Substitutions in a minibinder against a CheW-like domain

The target is a CheW-like domain-containing protein from Bacillota, possibly a single domain of it: MKKVYLKEEFKKLNEYPIEVIENIRGTISILNKAYGIDRDIESDLGGYIVIAENIVDIEILKQDKLQGLIPEYTDIIECSEGVNWTSSLFLLSSDYAIVVVTTEELSKFLLE

The starting design is a 75-residue minibinder: SRRSRRRQRFFGRIIYSVAKKADKDLADQIADILYDPGKRERARRLVAKMAAKMPEEVAKFLIAALEYFQENLLQ

Structure prediction before any mutation:
Amino acid sequence: MKKVYLKEEFKKLNEYPIEVIENIRGTISILNKAYGIDRDIESDLGGYIVIAENIVDIEILKQDKLQGLIPEYTDIIECSEGVNWTSSLFLLSSDYAIVVVTTEELSKFLLE
Amino acid sequence: SRRSRRRQRFFGRIIYSVAKKADKDLADQIADILYDPGKRERARRLVAKMAAKMPEEVAKFLIAALEYFQENLLQ
């Protein structure tokens, strides 16, 4: 599982489809505008983005952060190459947003 | 482009989904004009009115999402 910290520029351009990178950069911009860069710490404070790469990542997120939450919104990131991805927005009860980015297949386990 | 329209729709639907939680009628008014570049100011006023009806951190997210949308995704 990879956390994308709001004050970091996302520079891993070759690891993910360009459409996923563009979605993450847009989401970083929104979270920075909403909550400010000073909330981008390694703690659970502030909004941030998580890339879930396997089912274990999904299970950890559900236990540690999402605990029974349903996403406010999930949509497909259509990719020109490879599988499609999804982005799911969760509004946490304690004033935060988390965005979970994962493959379309793995996203089904978020919604269970 | 198709990718550009997809990104526009993705973030526009986020704005609607968040707004709808607080006031569906107002969210529908926002959705009616959200994609029109000539109505940016009206959309901002509607979102500001919506933001007054929601918890502060949700309101901050909605306002930021609209700003991003209008600056980067709307012609």

None of these binders has been made or tested, so all structures and binding effects are predictions.

The binder meets the target with its first and fourth helices. On helix 1, Arg3 forms a salt bridge with target Glu22, Arg7 lies against the same glutamate, and Phe11 rests on target Gly26 and Ile30. Further along, this helix reaches a target strand, where binder Arg13 pairs with Asp75, binder Ile14 touches Tyr73, and binder Lys21 pairs with Glu72.

On helix 4, Glu57 makes a backbone hydrogen bond to target Tyr35 and a salt bridge with target Arg39. Val58 touches target Leu91, and Phe61 sits among target Ile30, Leu31 and Leu89. Binder Lys60, Ala64, Ala65 and Tyr68 line the target helix that carries Ile30, and binder Glu71 pairs with target Lys33. Each step is compared with the working design, the best one so far.

Step 1. The R6K+A64G form of the binder is predicted to grip the target far less tightly than the starting design. Arg6 only grazes target Glu78, whereas Ala64 nestles against target Ile30, Lys33 and Ala34. The variant cannot be placed reliably. Glycine removes a methyl group and tends to loosen helices, a plausible cause, though the substitutions are not separated. Neither is kept.

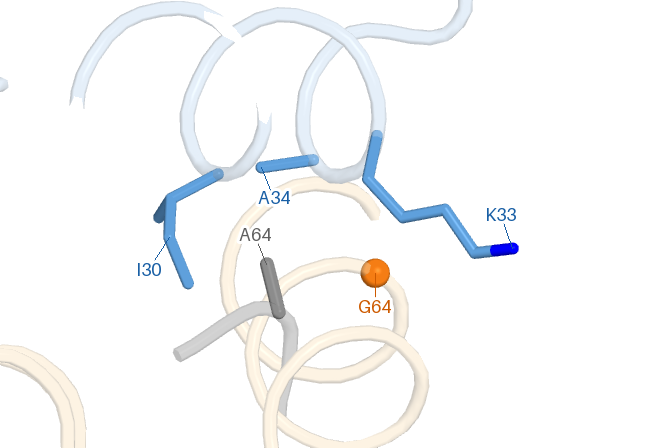
A64G beside target Ile30, Lys33 and Ala34, with the old side chain gray, the new one orange and target residues blue. Here and below, any dashes link polar atoms that lie close in one sampled model; the text counts only contacts that most of the models share.

Step 2. The F61M variant is predicted to associate far less readily than the working design. Phe61 spans Ile30 and Leu31 on the target helix and Leu89 on a target strand, but with methionine no dependable pose emerges. Being hydrophobic is apparently not enough, and the site may need a broad, rigid ring. Phe61 stays.

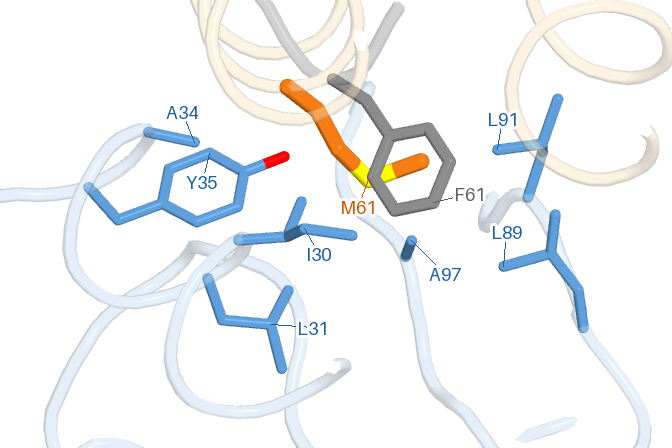
F61M among target Ile30, Leu31, Tyr35, Leu89 and Leu91.

Step 3. Predicted affinity for R7L+V58K is greatly improved. Leu7 lies against target Glu22, as the arginine does. Lys58 keeps the valine's contact with target Leu91 and adds packing and a salt bridge with target Glu72. Lysine's hydrocarbon stem and charged tip seem suited to a hydrophobic patch beside an acid, although this step alone cannot divide the credit. Both substitutions enter the working design.

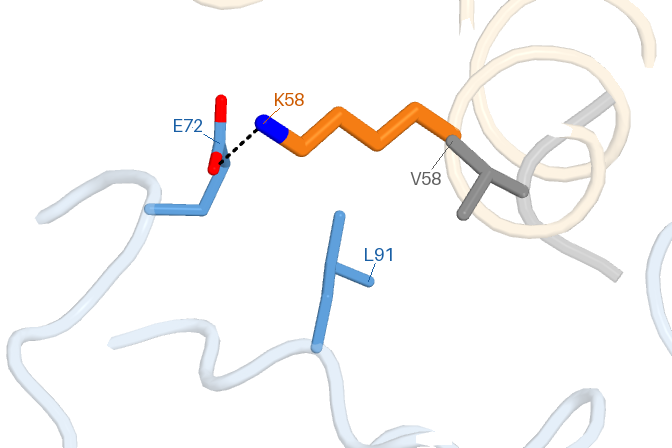
V58K beside target Glu72 and Leu91.

Step 4. The R13F+F61V form is expected to hold the target much less tightly. Phenylalanine cannot reproduce the salt bridge from Arg13 to target Asp75, and valine is probably too short to fill the space Phe61 occupies against target Ile30, Leu31 and Leu89. The variant has no trustworthy pose to confirm either idea, and it is set aside.

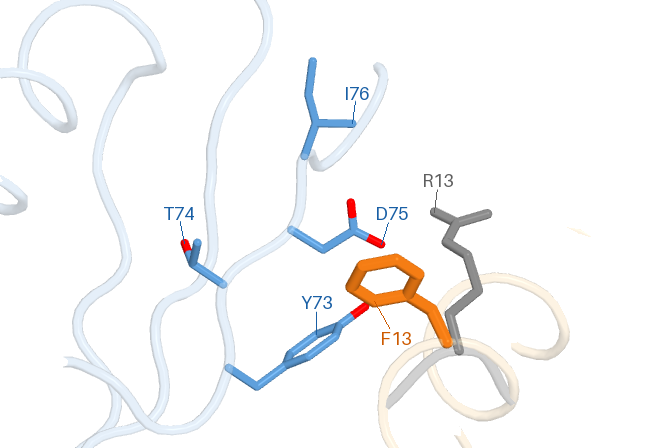
R13F near target Tyr73 and Asp75, with the variant laid onto the earlier design's pose.

Step 5. The R6A+F10L variant is computed to associate far less readily. In the working design, Arg6 touches target Glu19 and pairs with target Glu22, while Phe10 lies against target Asn23 and Asp75. The variant's placement is uncertain. Losing the charge, losing the ring, or both could be responsible, and neither substitution is retained.

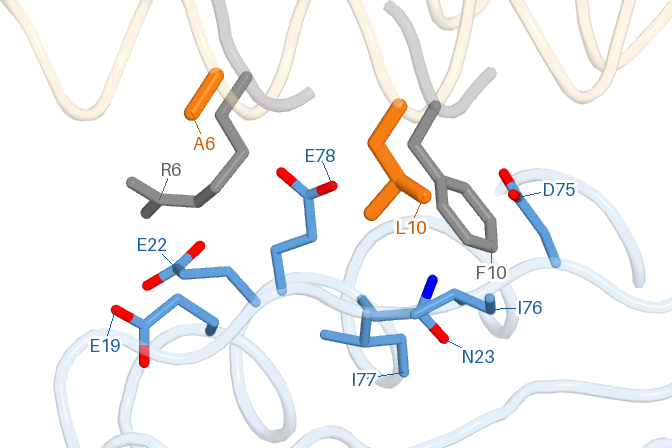
R6A+F10L near target Glu19, Glu22, Asn23 and Asp75.

Step 6. Modelled affinity for I14L is improved. Both side chains rest on target Tyr73, so the visible differences lie elsewhere. Binder Arg3 gains contact with target Ile18, Leu7 reaches target Asn23, and Arg6 trades packing against target Glu19 for a salt bridge with it. Leucine branches further from the backbone than isoleucine and may let the helix settle better. Leu14 is carried forward.

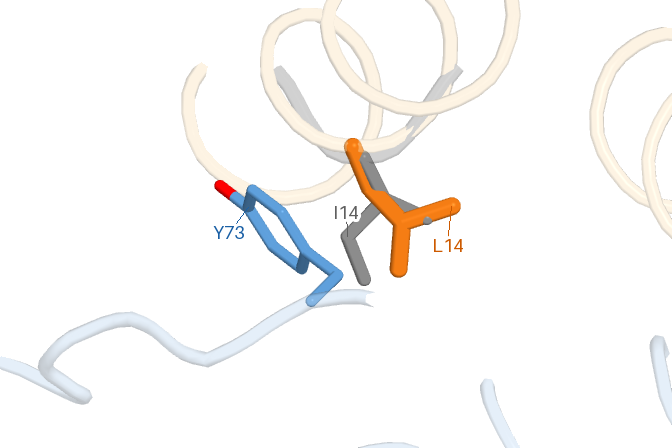
I14L beside target Tyr73.

Step 7. The L7M+F11S form is predicted to grip far less tightly. Leu7 lies on target Glu22 and Asn23, and Phe11 covers target Asn23, Gly26 and Ile30, but neither replacement makes a lasting contact. Binder Phe10 picks up target Gly26 and Ile30, while Arg9 loses its salt bridge with target Glu78. Helix 1 may be shifting toward the surface that serine leaves bare. The pair is dropped.

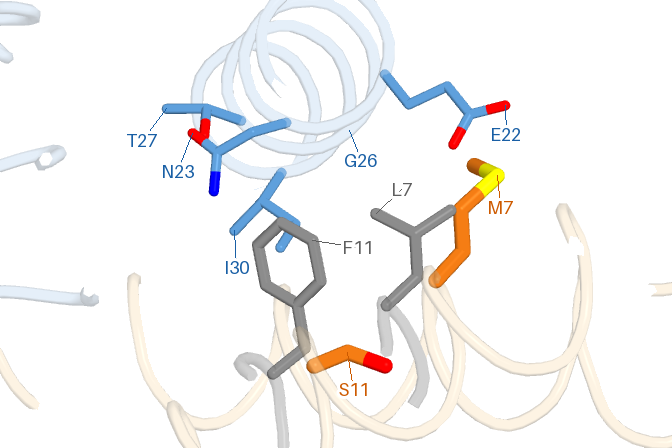
L7M+F11S along target Glu22, Asn23, Gly26 and Ile30.

Step 8. The R3H+L14M variant is expected to associate about as readily as the working design. His3 still touches target Ile18 and Glu19 but lacks arginine's salt bridge with target Glu22. Met14 rests on target Tyr73 just as leucine does. Unless the effects cancel, both positions have some latitude. The working design is unchanged.

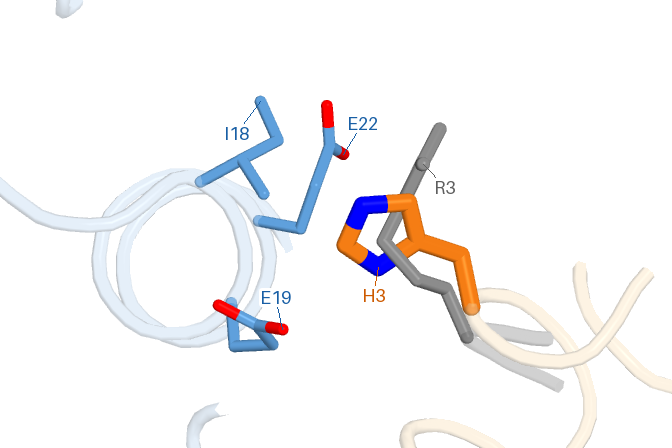
R3H beside target Ile18, Glu19 and Glu22.

Step 9. Predicted affinity for L7R is essentially unaltered. The restored arginine gives up leucine's contact with target Asn23 and forms a salt bridge with target Glu22, apparently an even trade. Because this reverses half of step 3 at little cost, V58K is the likely source of that gain. Leu7 remains.

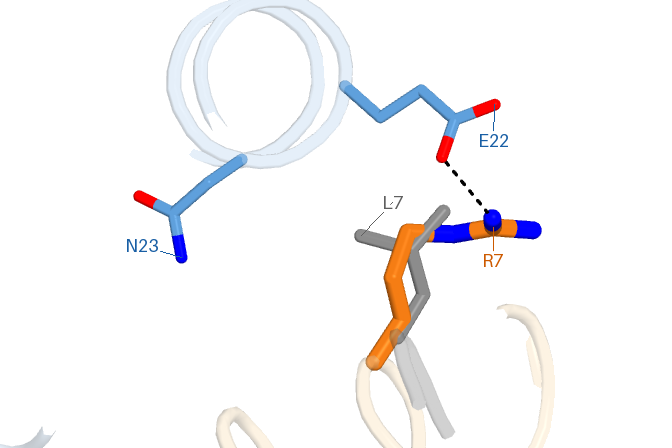
L7R beside target Glu22 and Asn23.

Step 10. The K58R+Y68I form is modelled as gripping much less tightly. Lys58 touches target Leu91 and pairs with target Glu72, while Tyr68 lies across target Gly26, Ser29 and Ile30. No reliable arrangement emerges for the variant. Arginine preserves the charge, so suspicion falls more on the lost aromatic ring, though either change could contribute. Neither is kept.

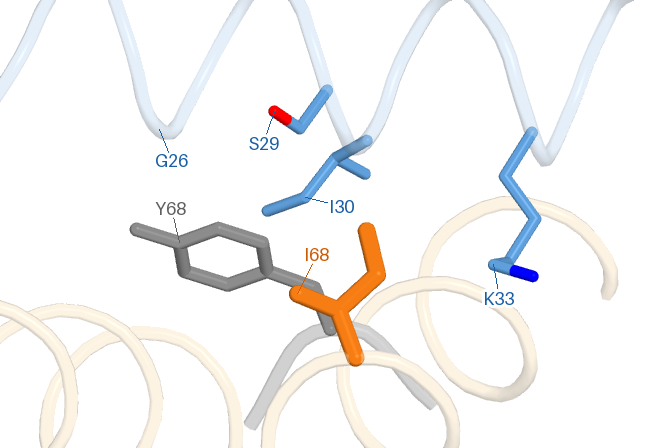
Y68I near target Gly26, Ser29, Ile30 and Lys33.

Step 11. The F61Y+A65M variant is predicted to associate far less readily. Phe61 is surrounded by target Ile30, Leu31, Tyr35 and Leu89, and Ala65 also meets target Ile30. The variant has no convincing pose. A hydroxyl in a hydrophobic site and a long side chain in place of a methyl could each spoil the fit. Phe61 and Ala65 stay.

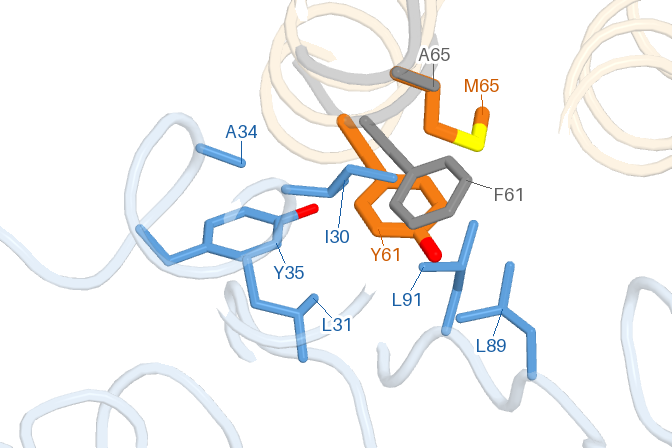
F61Y+A65M among target Ile30, Leu31, Tyr35 and Leu89.

Step 12. Computed affinity for F10R+S17W is severely compromised. Phe10 contacts target Asn23, Tyr73, Asp75, Ile76 and Ser87. Arg10 gains a salt bridge with target Asp75 and a hydrogen bond to the backbone of target Ile76, but leaves target Tyr73 and Ser87. Trp17, like serine, touches target Tyr73. The new polar bonds may not repay the lost ring packing, or tryptophan may be too bulky. Both are discarded.

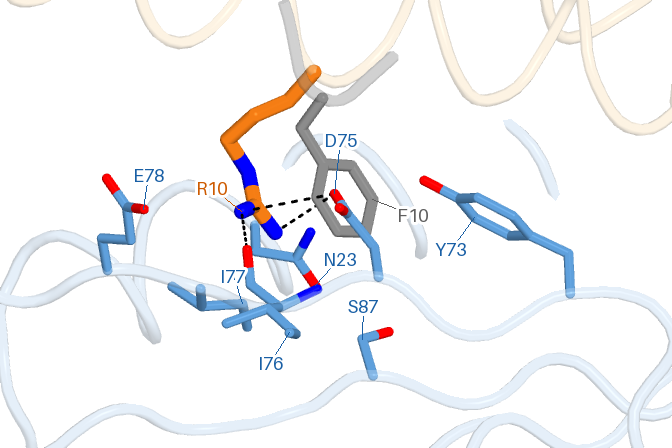
F10R among target Asn23, Tyr73, Asp75, Ile76 and Ile77.

Step 13. The Y68E form is expected to grip far less tightly. Tyrosine covers target Gly26, Ser29 and Ile30, whereas the glutamate variant cannot be positioned with confidence. A glycine leaves a shallow patch on a helix, which probably suits a flat ring better than a charged group, especially on this acidic target. That reading also fits step 10. Tyr68 stays.

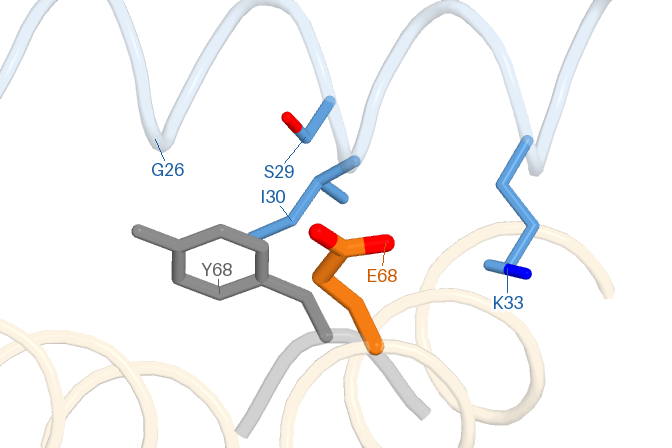
Y68E near target Gly26, Ser29, Ile30 and Lys33.

Step 14. The R3K+R9L variant is modelled as associating about as readily as the working design. Lys3 merely touches target Glu22, without arginine's salt bridge or its contacts with target Ile18 and Glu19. Leu9 loses the pairing with target Glu78 and finds no stable partner. These salt bridges appear dispensable, but the variant is not adopted.

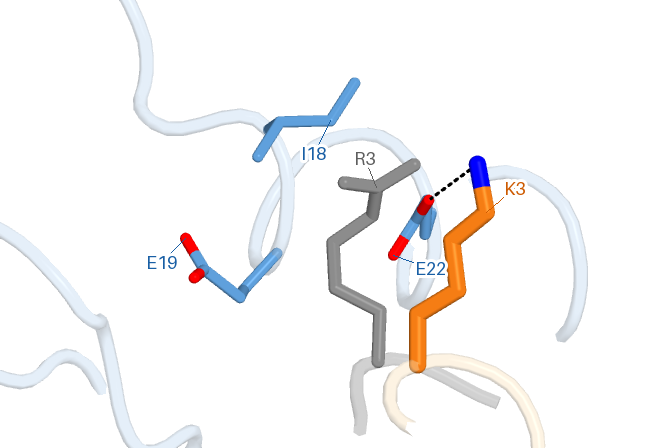
R3K beside target Ile18, Glu19 and Glu22.

Step 15. Predicted affinity for K60W is about the same. Both side chains lie against target Ala34 and Tyr35, but only lysine pairs with target Asp95. Either that salt bridge contributes little or the larger ring makes up for it. Lys60 remains.

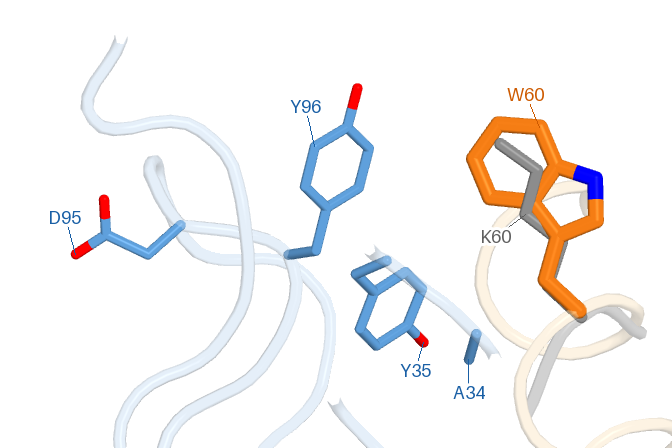
K60W beside target Ala34, Tyr35 and Asp95.

Step 16. The A65F form is computed to hold the target far less tightly. Ala65 touches target Ile30, but Phe65 lands on target Tyr35. The salt bridges from binder Arg3 to target Glu22 and from binder Lys21 to target Glu72 disappear, as does the backbone hydrogen bond from Glu57 to target Tyr35. Such distant losses suggest that the added bulk disturbs the binder's seating. Ala65 stays.

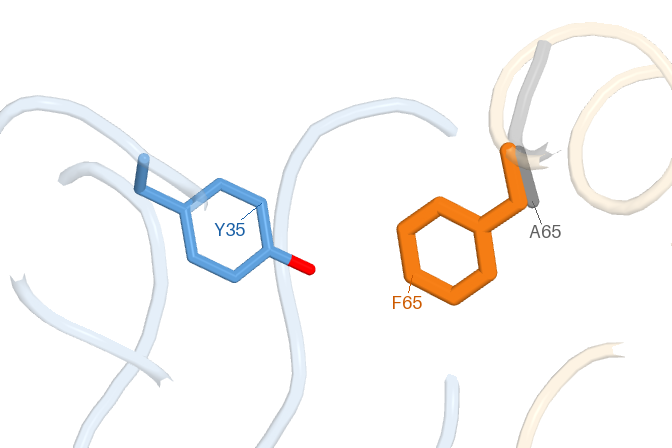
A65F near target Tyr35, with the old binder laid onto the new pose.

Step 17. The L14M+E57Y variant is predicted to associate more readily than the working design. Met14 keeps the contact with target Tyr73. Tyr57 preserves the backbone hydrogen bond to target Tyr35 and spreads over target Leu91, Leu92, Ser93 and Asp95, while removing a negative charge near that aspartate. Step 8 hints that L14M matters little, though neither substitution is tried alone. Both are carried forward.

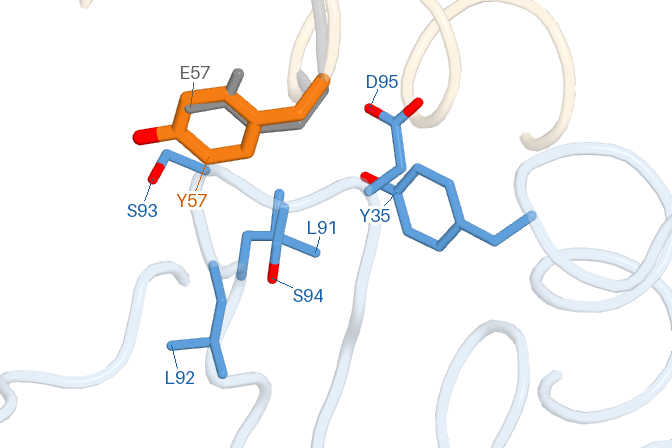
E57Y beside target Tyr35, Leu91, Leu92, Ser93 and Asp95.

Step 18. Modelled affinity for Y57L+A65F is sharply reduced. Leu57 touches target Tyr35, Leu91 and Ser94, but the backbone hydrogen bond and tyrosine's contacts with target Leu92, Ser93 and Asp95 are gone. Phe65 stays on target Ile30 this time, and Lys60 loses its pairing with target Asp95. Since A65F alone is very costly in step 16, the effect of Leu57 is unclear. Neither is retained.

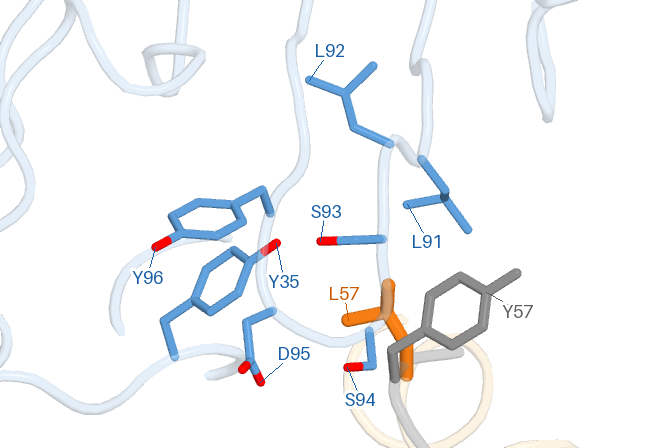
Y57L beside target Tyr35, Leu91, Ser94 and Asp95.

Step 19. The R13Q form is predicted to grip about as tightly as the working design. Gln13 gives up the salt bridge with target Asp75 and leans on target Tyr73, while Lys21 touches target Glu72 without pairing with it. A charge at binder position 13 seems optional, which makes F61V the stronger suspect in step 4. Arg13 remains.

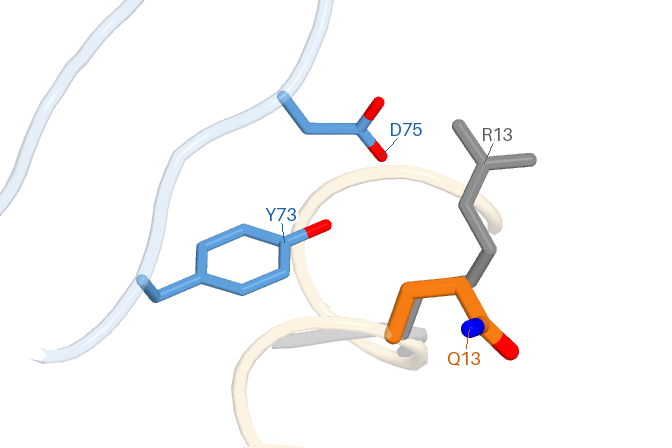
R13Q beside target Tyr73 and Asp75.

The best design of the series carries R7L+I14M+E57Y+V58K, has a confidently modelled interface, and is predicted to bind far better than the start: SRRSRRLQRFFGRMIYSVAKKADKDLADQIADILYDPGKRERARRLVAKMAAKMPEYKAKFLIAALEYFQENLLQ

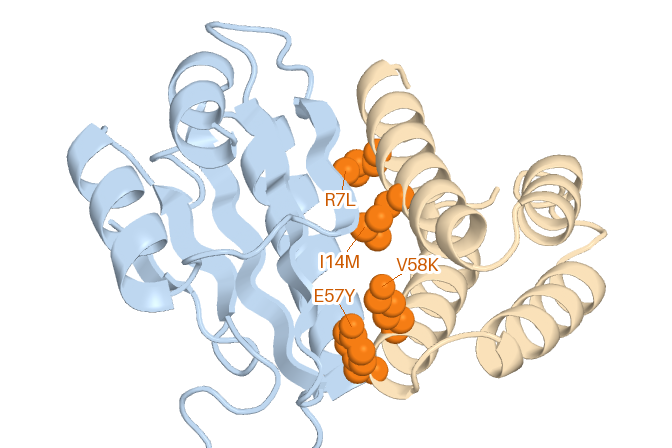
The whole final complex, with the target pale blue, the binder pale orange and the side chains that differ from the start as orange spheres.

The predictions favor a binder that surrounds the target helix at Gly26 and Ile30 with aromatic rings and small residues. The clearest cases, each supported by a single substitution, are binder Phe61 between the target's helix and strands, Tyr68 over target Gly26, and a small Ala65 against target Ile30. Paired substitutions suggest, less firmly, keeping binder Phe10, Phe11 and Ala64.

Around that core, the predictions favor lysine at binder position 58 to reach target Glu72, probably tyrosine at 57 to cover target Leu91 and the adjoining loop, and leucine or methionine at 14 against target Tyr73. Binder positions 3, 7, 9, 13 and 60 each accept an alternative with little predicted change, so many of the salt bridges look optional. The changes to avoid are replacing the core rings with smaller, more flexible or more polar side chains, adding bulk at binder position 65, and probably placing glycine at 64.